The target is head decoration protein: MALYEKVTLDSNGLIGGPEIALLTKNVELTAAKEMKRGTLLTTTSGKVAATAKAGVADCILAEDTDSKAKVATVYISGRFNREKLIVAAGDTVDAHEEELRDKNIYLTKLK

The starting nanobody, numbered sequentially along its chain, is: EVQLVESGGGLVQPGGSLRLSCAASGFTLSEYSMSWVRQAPGKGLEWIGRIGFSGSTNYNPSLKSLVTISRDNSKNTLYLQMNSLRAEDTATYYCARNDPGSFDDDDVDFDYWGQGTTVTVSS

Predicted starting complex, target first:
Amino acid sequence: MALYEKVTLDSNGLIGGPEIALLTKNVELTAAKEMKRGTLLTTTSGKVAATAKAGVADCILAEDTDSKAKVATVYISGRFNREKLIVAAGDTVDAHEEELRDKNIYLTKLK
Amino acid sequence: EVQLVESGGGLVQPGGSLRLSCAASGFTLSEYSMSWVRQAPGKGLEWIGRIGFSGSTNYNPSLKSLVTISRDNSKNTLYLQMNSLRAEDTATYYCARNDPGSFDDDDVDFDYWGQGTTVTVSS
Repeated sequence: MALYEKVTLDSNGLIGGPEIALLTKNVELTAAKEMKRGTLLTTTSGKVAATAKAGVADCILAEDTDSKAKVATVYISGRFNREKLIVAAGDTVDAHEEELRDKNIYLTKLK
Repeated sequence: EVQLVESGGGLVQPGGSLRLSCAASGFTLSEYSMSWVRQAPGKGLEWIGRIGFSGSTNYNPSLKSLVTISRDNSKNTLYLQMNSLRAEDTATYYCARNDPGSFDDDDVDFDYWGQGTTVTVSS
């Protein structure tokens, strides 16, 4: 039995390995904003926005959004290279590692 | 290594027009949000506007009618078109790459700057 499946290759090196299942969902954006794949996101009242400095990240943007996007695809679990994650200016990825781990999102180094 | 090099500055008469260029190297310009910023002699920095990686633009409301930001991705070059120039537009003009984590217009940070090109508006 053969299943056709669209496979998205990790062209930018965000995916850190297969050890944790890559699970996604589609979510509403709090506001239409340009954001790059790998941006840390925070869910508030069922919608997501980029994680503010001192905010609590709970998912990762899976695909770029443009200035008109109302819905985004996000990773809710997986293993990701910390060097490819995007945080608010003046923030650090390391500050969010524990909260992401609580959501089955694990960080590793790009190799 | 990331470099931004502005050009096209010079002397222009009031009411004139000028187009500034910013040649980018070391990165793909269309993958980043890019801004123009200016500094008049003895003054602070003034943000002019930006072009997002999707191509959308956003401008300082006080300058919106006078400027247009565009880019040519095949040349990796950012442009600033300025029209109806006034003596108060005399400044050094910089292009700058927006920090990818700078999501708000009011909280704009830049990780790389050009060296600037000087525009003098004088009769």

All structures and binding effects here are computed, and experiments might show otherwise.

The first variant changes the binder's S to T at position 54 and G to S at position 101. S54, in CDR2, hydrogen bonds to target E34, while G101, in CDR3, bonds backbone to backbone with target A89. Predicted affinity is far lower, so the starting design remains the parent sequence. The variant has no reliable placement, and either larger residue may crowd a close backbone contact.

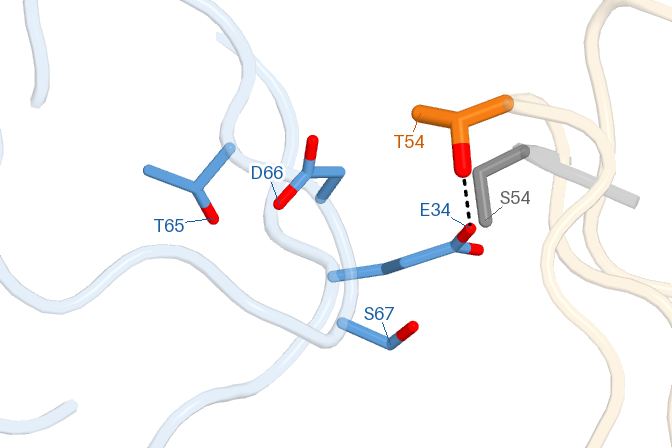
S to T at binder position 54, with the old side chain gray, the new one orange and target E34, T65, D66 and S67 blue. Here and below, any dashes link polar atoms that lie close in one sampled model; the text counts only contacts that most of the models share.

Within CDR3, D to W at position 99 accompanies G to M at position 101. Both original residues contact target A89. This variant is a poorer predicted binder. Its contacts are uncertain, though the added bulk could hold the loop away from A89.

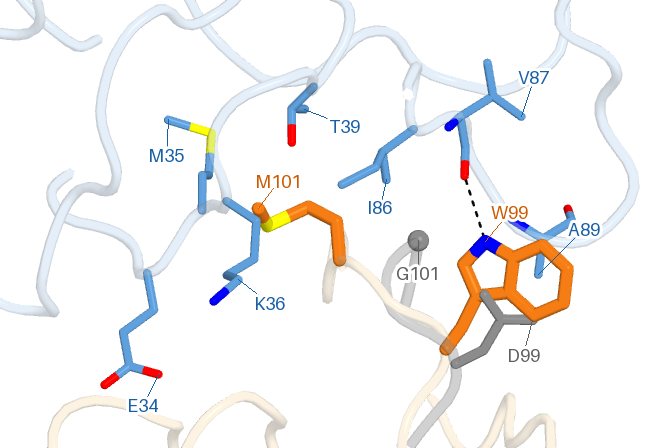
D to W at position 99 and G to M at position 101, with target residues including I86, V87 and A89.

In CDR2, F to H at position 53 is paired with G to R at position 55. F53 rests against target E34, M35 and K36, whereas G55 only grazes E34. The predicted loss is large. No dependable binding mode emerges, perhaps because the smaller, more polar histidine cannot replace the phenyl ring's packing.

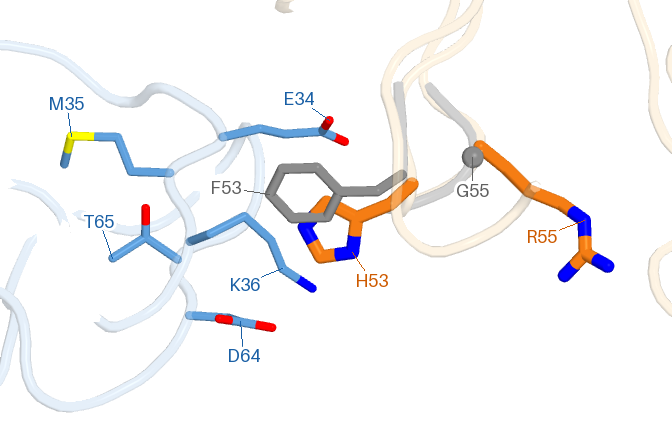
F to H at position 53 and G to R at position 55, overlaid on the parent's pose beside target E34, M35, K36 and D64.

G to R at position 55 is next combined with D to M at position 109, where the CDR3 aspartate lies against target A89. Predicted affinity is essentially unchanged, and the parent sequence stays. R55 still only brushes target E34, and M109 keeps the A89 contact. This tolerance suggests that H53 was the main liability in the preceding variant.

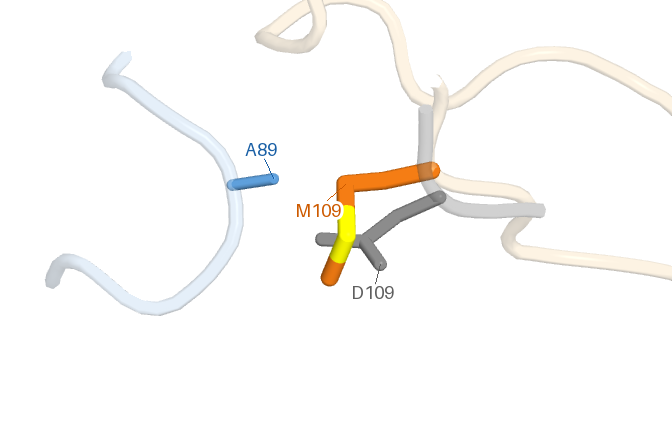
D to M at position 109, beside target A89.

Changing D to T at position 99 and G to S at position 101 again alters residues that meet target A89. The modelled interface deteriorates sharply, leaving no trustworthy contacts. S101 is shared with the first variant, hinting that this loop needs glycine's small size or backbone freedom.

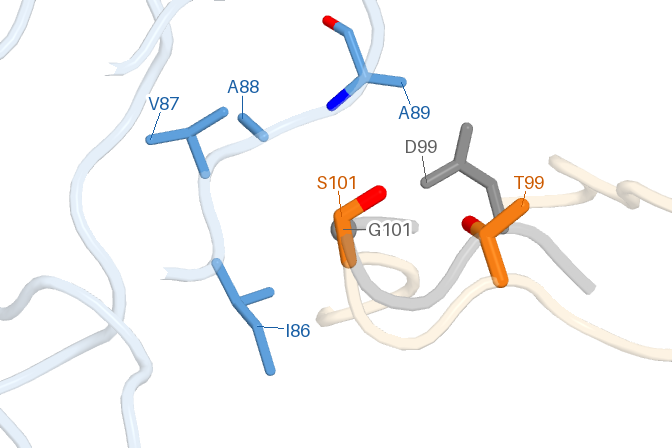
D to T at position 99 and G to S at position 101, near target I86 to A89.

Another variant joins S to N at position 54 with P to Y at position 100. S54 bonds to target E34, and P100, in CDR3, sits against target I86. The pair is predicted to weaken binding greatly. With the binder's placement unresolved, disturbed bonding at E34 cannot be distinguished from loss of proline's rigidity.

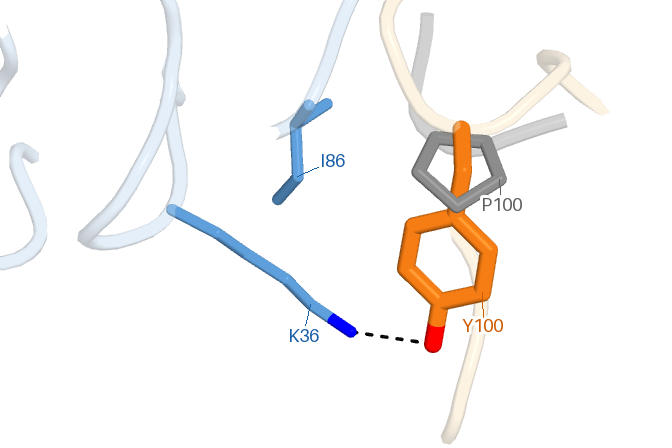
P to Y at position 100, with target K36 and I86.

D to P at position 99 and D to F at position 109 replace the aspartates touching target A89. The result is a much poorer predicted binder. It lacks a credible pose, so contacts offer no explanation, although proline could distort the base of CDR3.

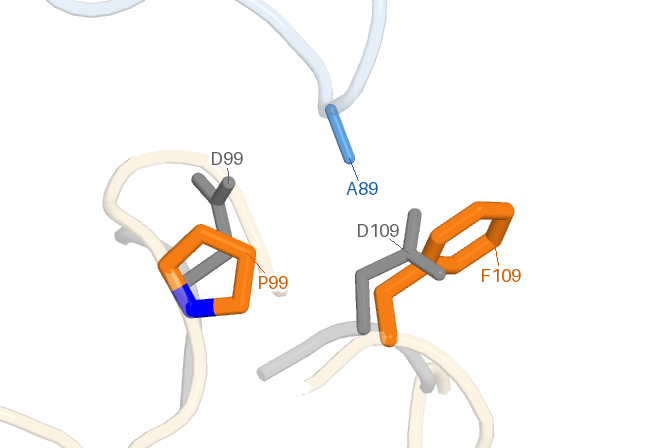
D to P at position 99 and D to F at position 109, around target A89.

S to G at position 54 comes with G to A at position 55. The serine hydrogen bonds to target E34, which the glycine scarcely reaches. Predicted affinity is lower. The new arrangement is uncertain, but losing the hydroxyl or shifting the turn's backbone preferences may be responsible.

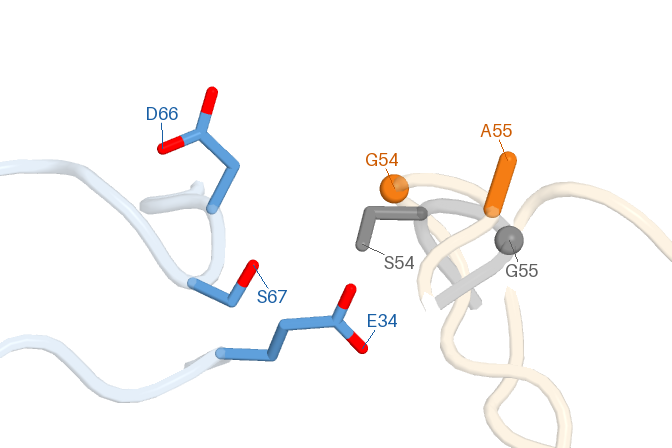
S to G at position 54 and G to A at position 55, near target E34, D66 and S67.

The next changes are G to K at position 52 and G to L at position 101. G52, in CDR2, lightly touches target E34, and G101 bonds to the backbone of target A89. A large predicted loss follows. The complex is poorly defined, possibly because one or both sites lack room for a long side chain.

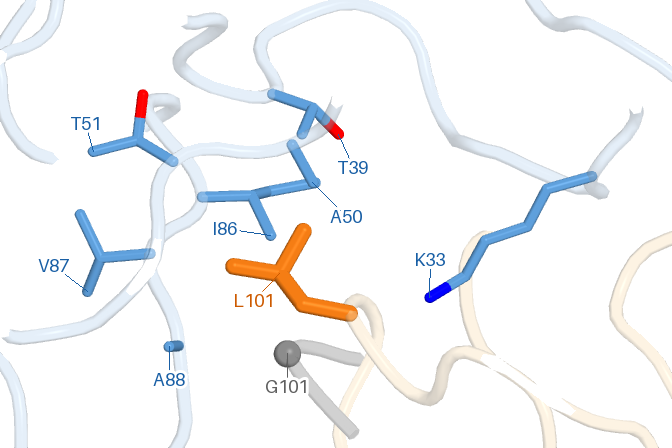
G to L at position 101, with target residues including T39, A50, I86 and A88.

S to A at position 56 is tested with F to Y at position 103. S56, in CDR2, hydrogen bonds to target E34, while F103, in CDR3, nestles among target M35, T39, A50 and A88. Modelled binding is far weaker. No pose is well supported, but alanine cannot supply serine's side-chain hydrogen bond, which is one plausible cause.

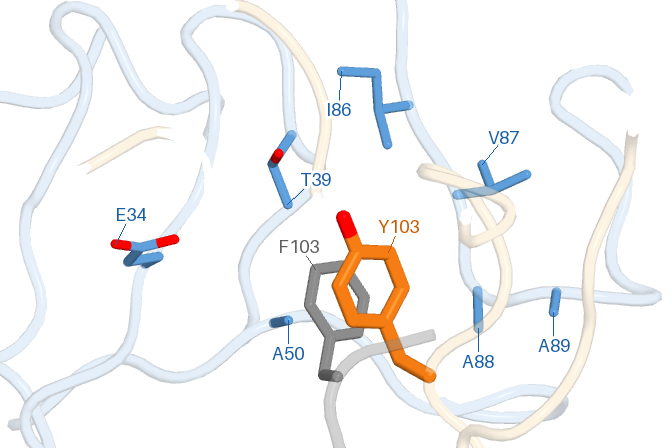
F to Y at position 103, superimposed on the parent's pose near target T39, A50 and A88.

S to K at position 54 and D to R at position 99 replace the serine bonded to target E34 and the aspartate beside target A89. The modelled interface improves, and this variant becomes the parent sequence. K54 keeps the backbone bond to E34 and lies along target E34 and D66, while R99 hydrogen bonds to the backbone of target V87 and A88. Binder G55 and S56 gain backbone bonds to E34, as G101 and F103 lose theirs to target A89 and K33, respectively. Lysine plausibly suits the acidic patch, and arginine can reach backbone carbonyls, but neither contribution is isolated.

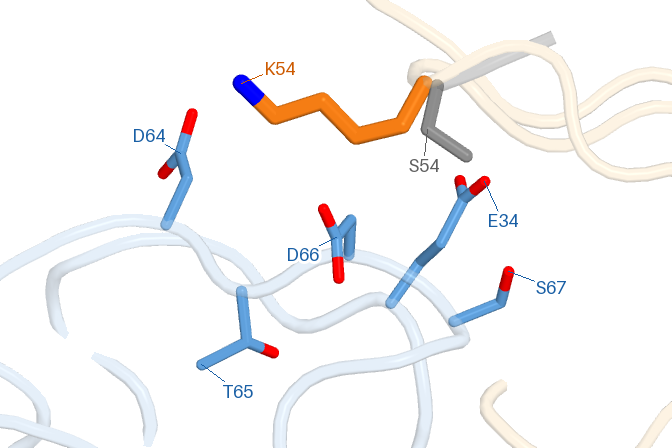
S to K at position 54, with target E34 and D64 to S67.

On this parent sequence, G to L at position 52 accompanies P to N at position 100. G52 skims target E34, and P100 contacts target I86. Predicted affinity falls steeply. The binder cannot be placed reliably; crowding at position 52 or loss of nonpolar contact with I86 may contribute.

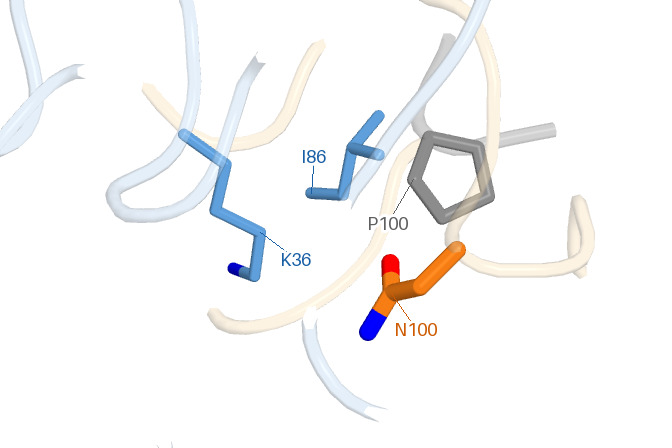
P to N at position 100, beside target K36 and I86.

P to Y at position 100 is now combined with F to Y at position 103. P100 touches target I86, and F103 contacts target M35, T39 and A50. This variant is a better predicted binder and becomes the parent sequence. Y100 spans target K36 and I86. Y103 leaves M35, lies among target K33, T39, A50 and I86 to A88, and hydrogen bonds to the backbone of target T51 and A88, while binder R99 loses its bond to A88. Broader packing and the new polar contacts probably underlie the gain. Each tyrosine appeared earlier in a large predicted loss, so either the accompanying changes were harmful or the tyrosines depend on each other or on K54 and R99.

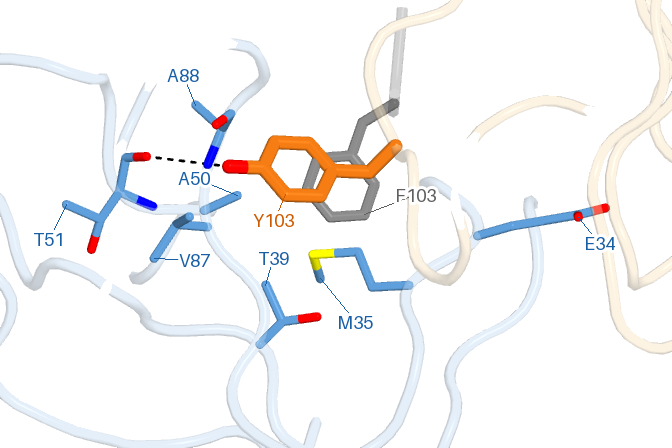
F to Y at position 103, among target residues including T39, A50, T51, V87 and A88.

G to R at position 52 and G to E at position 101 alter marginal contacts, the former with target E34 and the latter now with target K36 and I86. Together they are predicted to weaken binding severely. The pose is unreliable, as in every variant replacing either glycine, which suggests a role in loop shape or close fit.

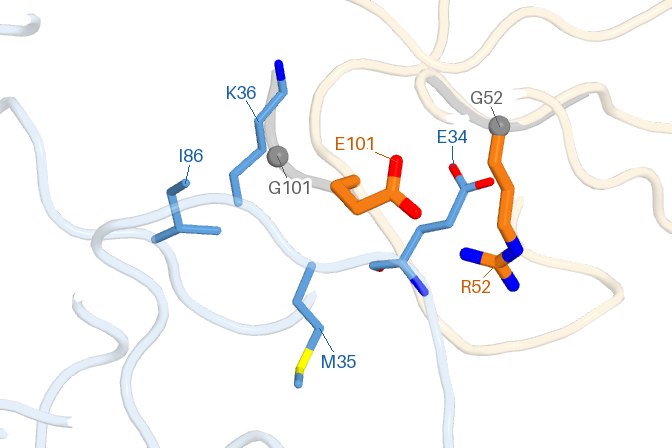
G to R at position 52 and G to E at position 101, overlaid on the parent's pose with target E34, M35, K36 and I86.

K to S at position 54 is paired with Y to L at position 100. K54 lies along target E34 and D66, and Y100 covers target K36 and I86. Predicted affinity is much lower. S54 hydrogen bonds to E34 and still touches D66, but L100 reaches only I86. Binder E31 loses its backbone bond to K36, and binder G55 and S56 lose theirs to E34. Added contacts from binder Y103 to target M35, K36 and T39 apparently do not compensate.

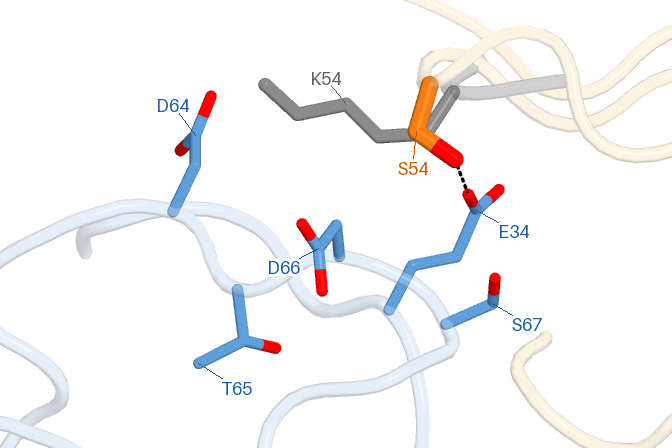
K to S at position 54, near target E34 and D64 to S67.

K to T at position 54 comes with S to D at position 56. Both parent residues bond to target E34, and K54 also meets target D66. The modelled interface deteriorates greatly. T54 retains both partners, while D56 bonds to target S67 but brings a negative charge close to E34. Binder G55 loses its bond to E34, and Y103 trades target T51 and V87 for E34, M35 and K36. Charge repulsion, perhaps compounded by removing lysine, is a likely cause.

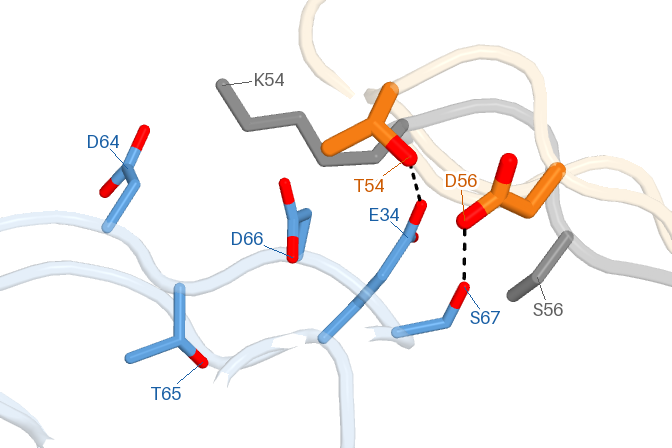
K to T at position 54 and S to D at position 56, with target E34, D66 and S67.

The best design overall carries K54, R99, Y100 and Y103. It is a far better predicted binder than the start, with an interface modelled at moderate confidence. Its sequence is: EVQLVESGGGLVQPGGSLRLSCAASGFTLSEYSMSWVRQAPGKGLEWIGRIGFKGSTNYNPSLKSLVTISRDNSKNTLYLQMNSLRAEDTATYYCARNRYGSYDDDDVDFDYWGQGTTVTVSS

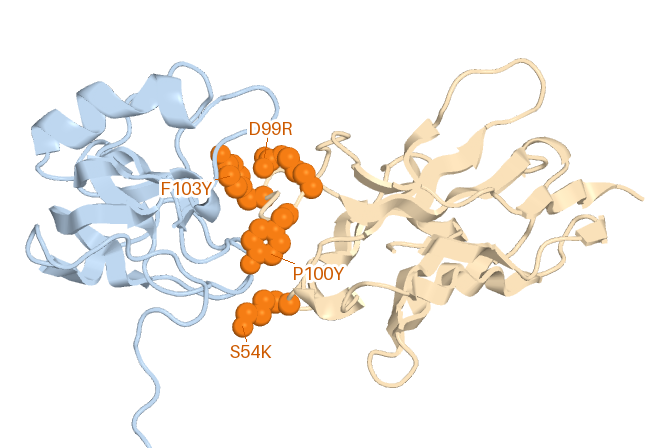
The final complex, with the target pale blue, the binder pale orange and side chains that differ from the start as orange spheres.

The predictions favor a binder that holds target E34 with CDR2 and the I86 to A89 loop with CDR3. In CDR2, that means a phenyl ring at position 53 against target E34 to K36, a long positive side chain at 54 near target E34 and D66, and a small hydroxyl at 56, supported by backbone bonds to E34. In CDR3, they favor arginine at 99 to reach the target backbone, together with tyrosine at 100 for broad packing and at 103 for both packing and hydrogen bonding. They disfavor negative charge at binder position 56 and replacement of binder G52 or G101, although all these preferences are inferred from paired changes.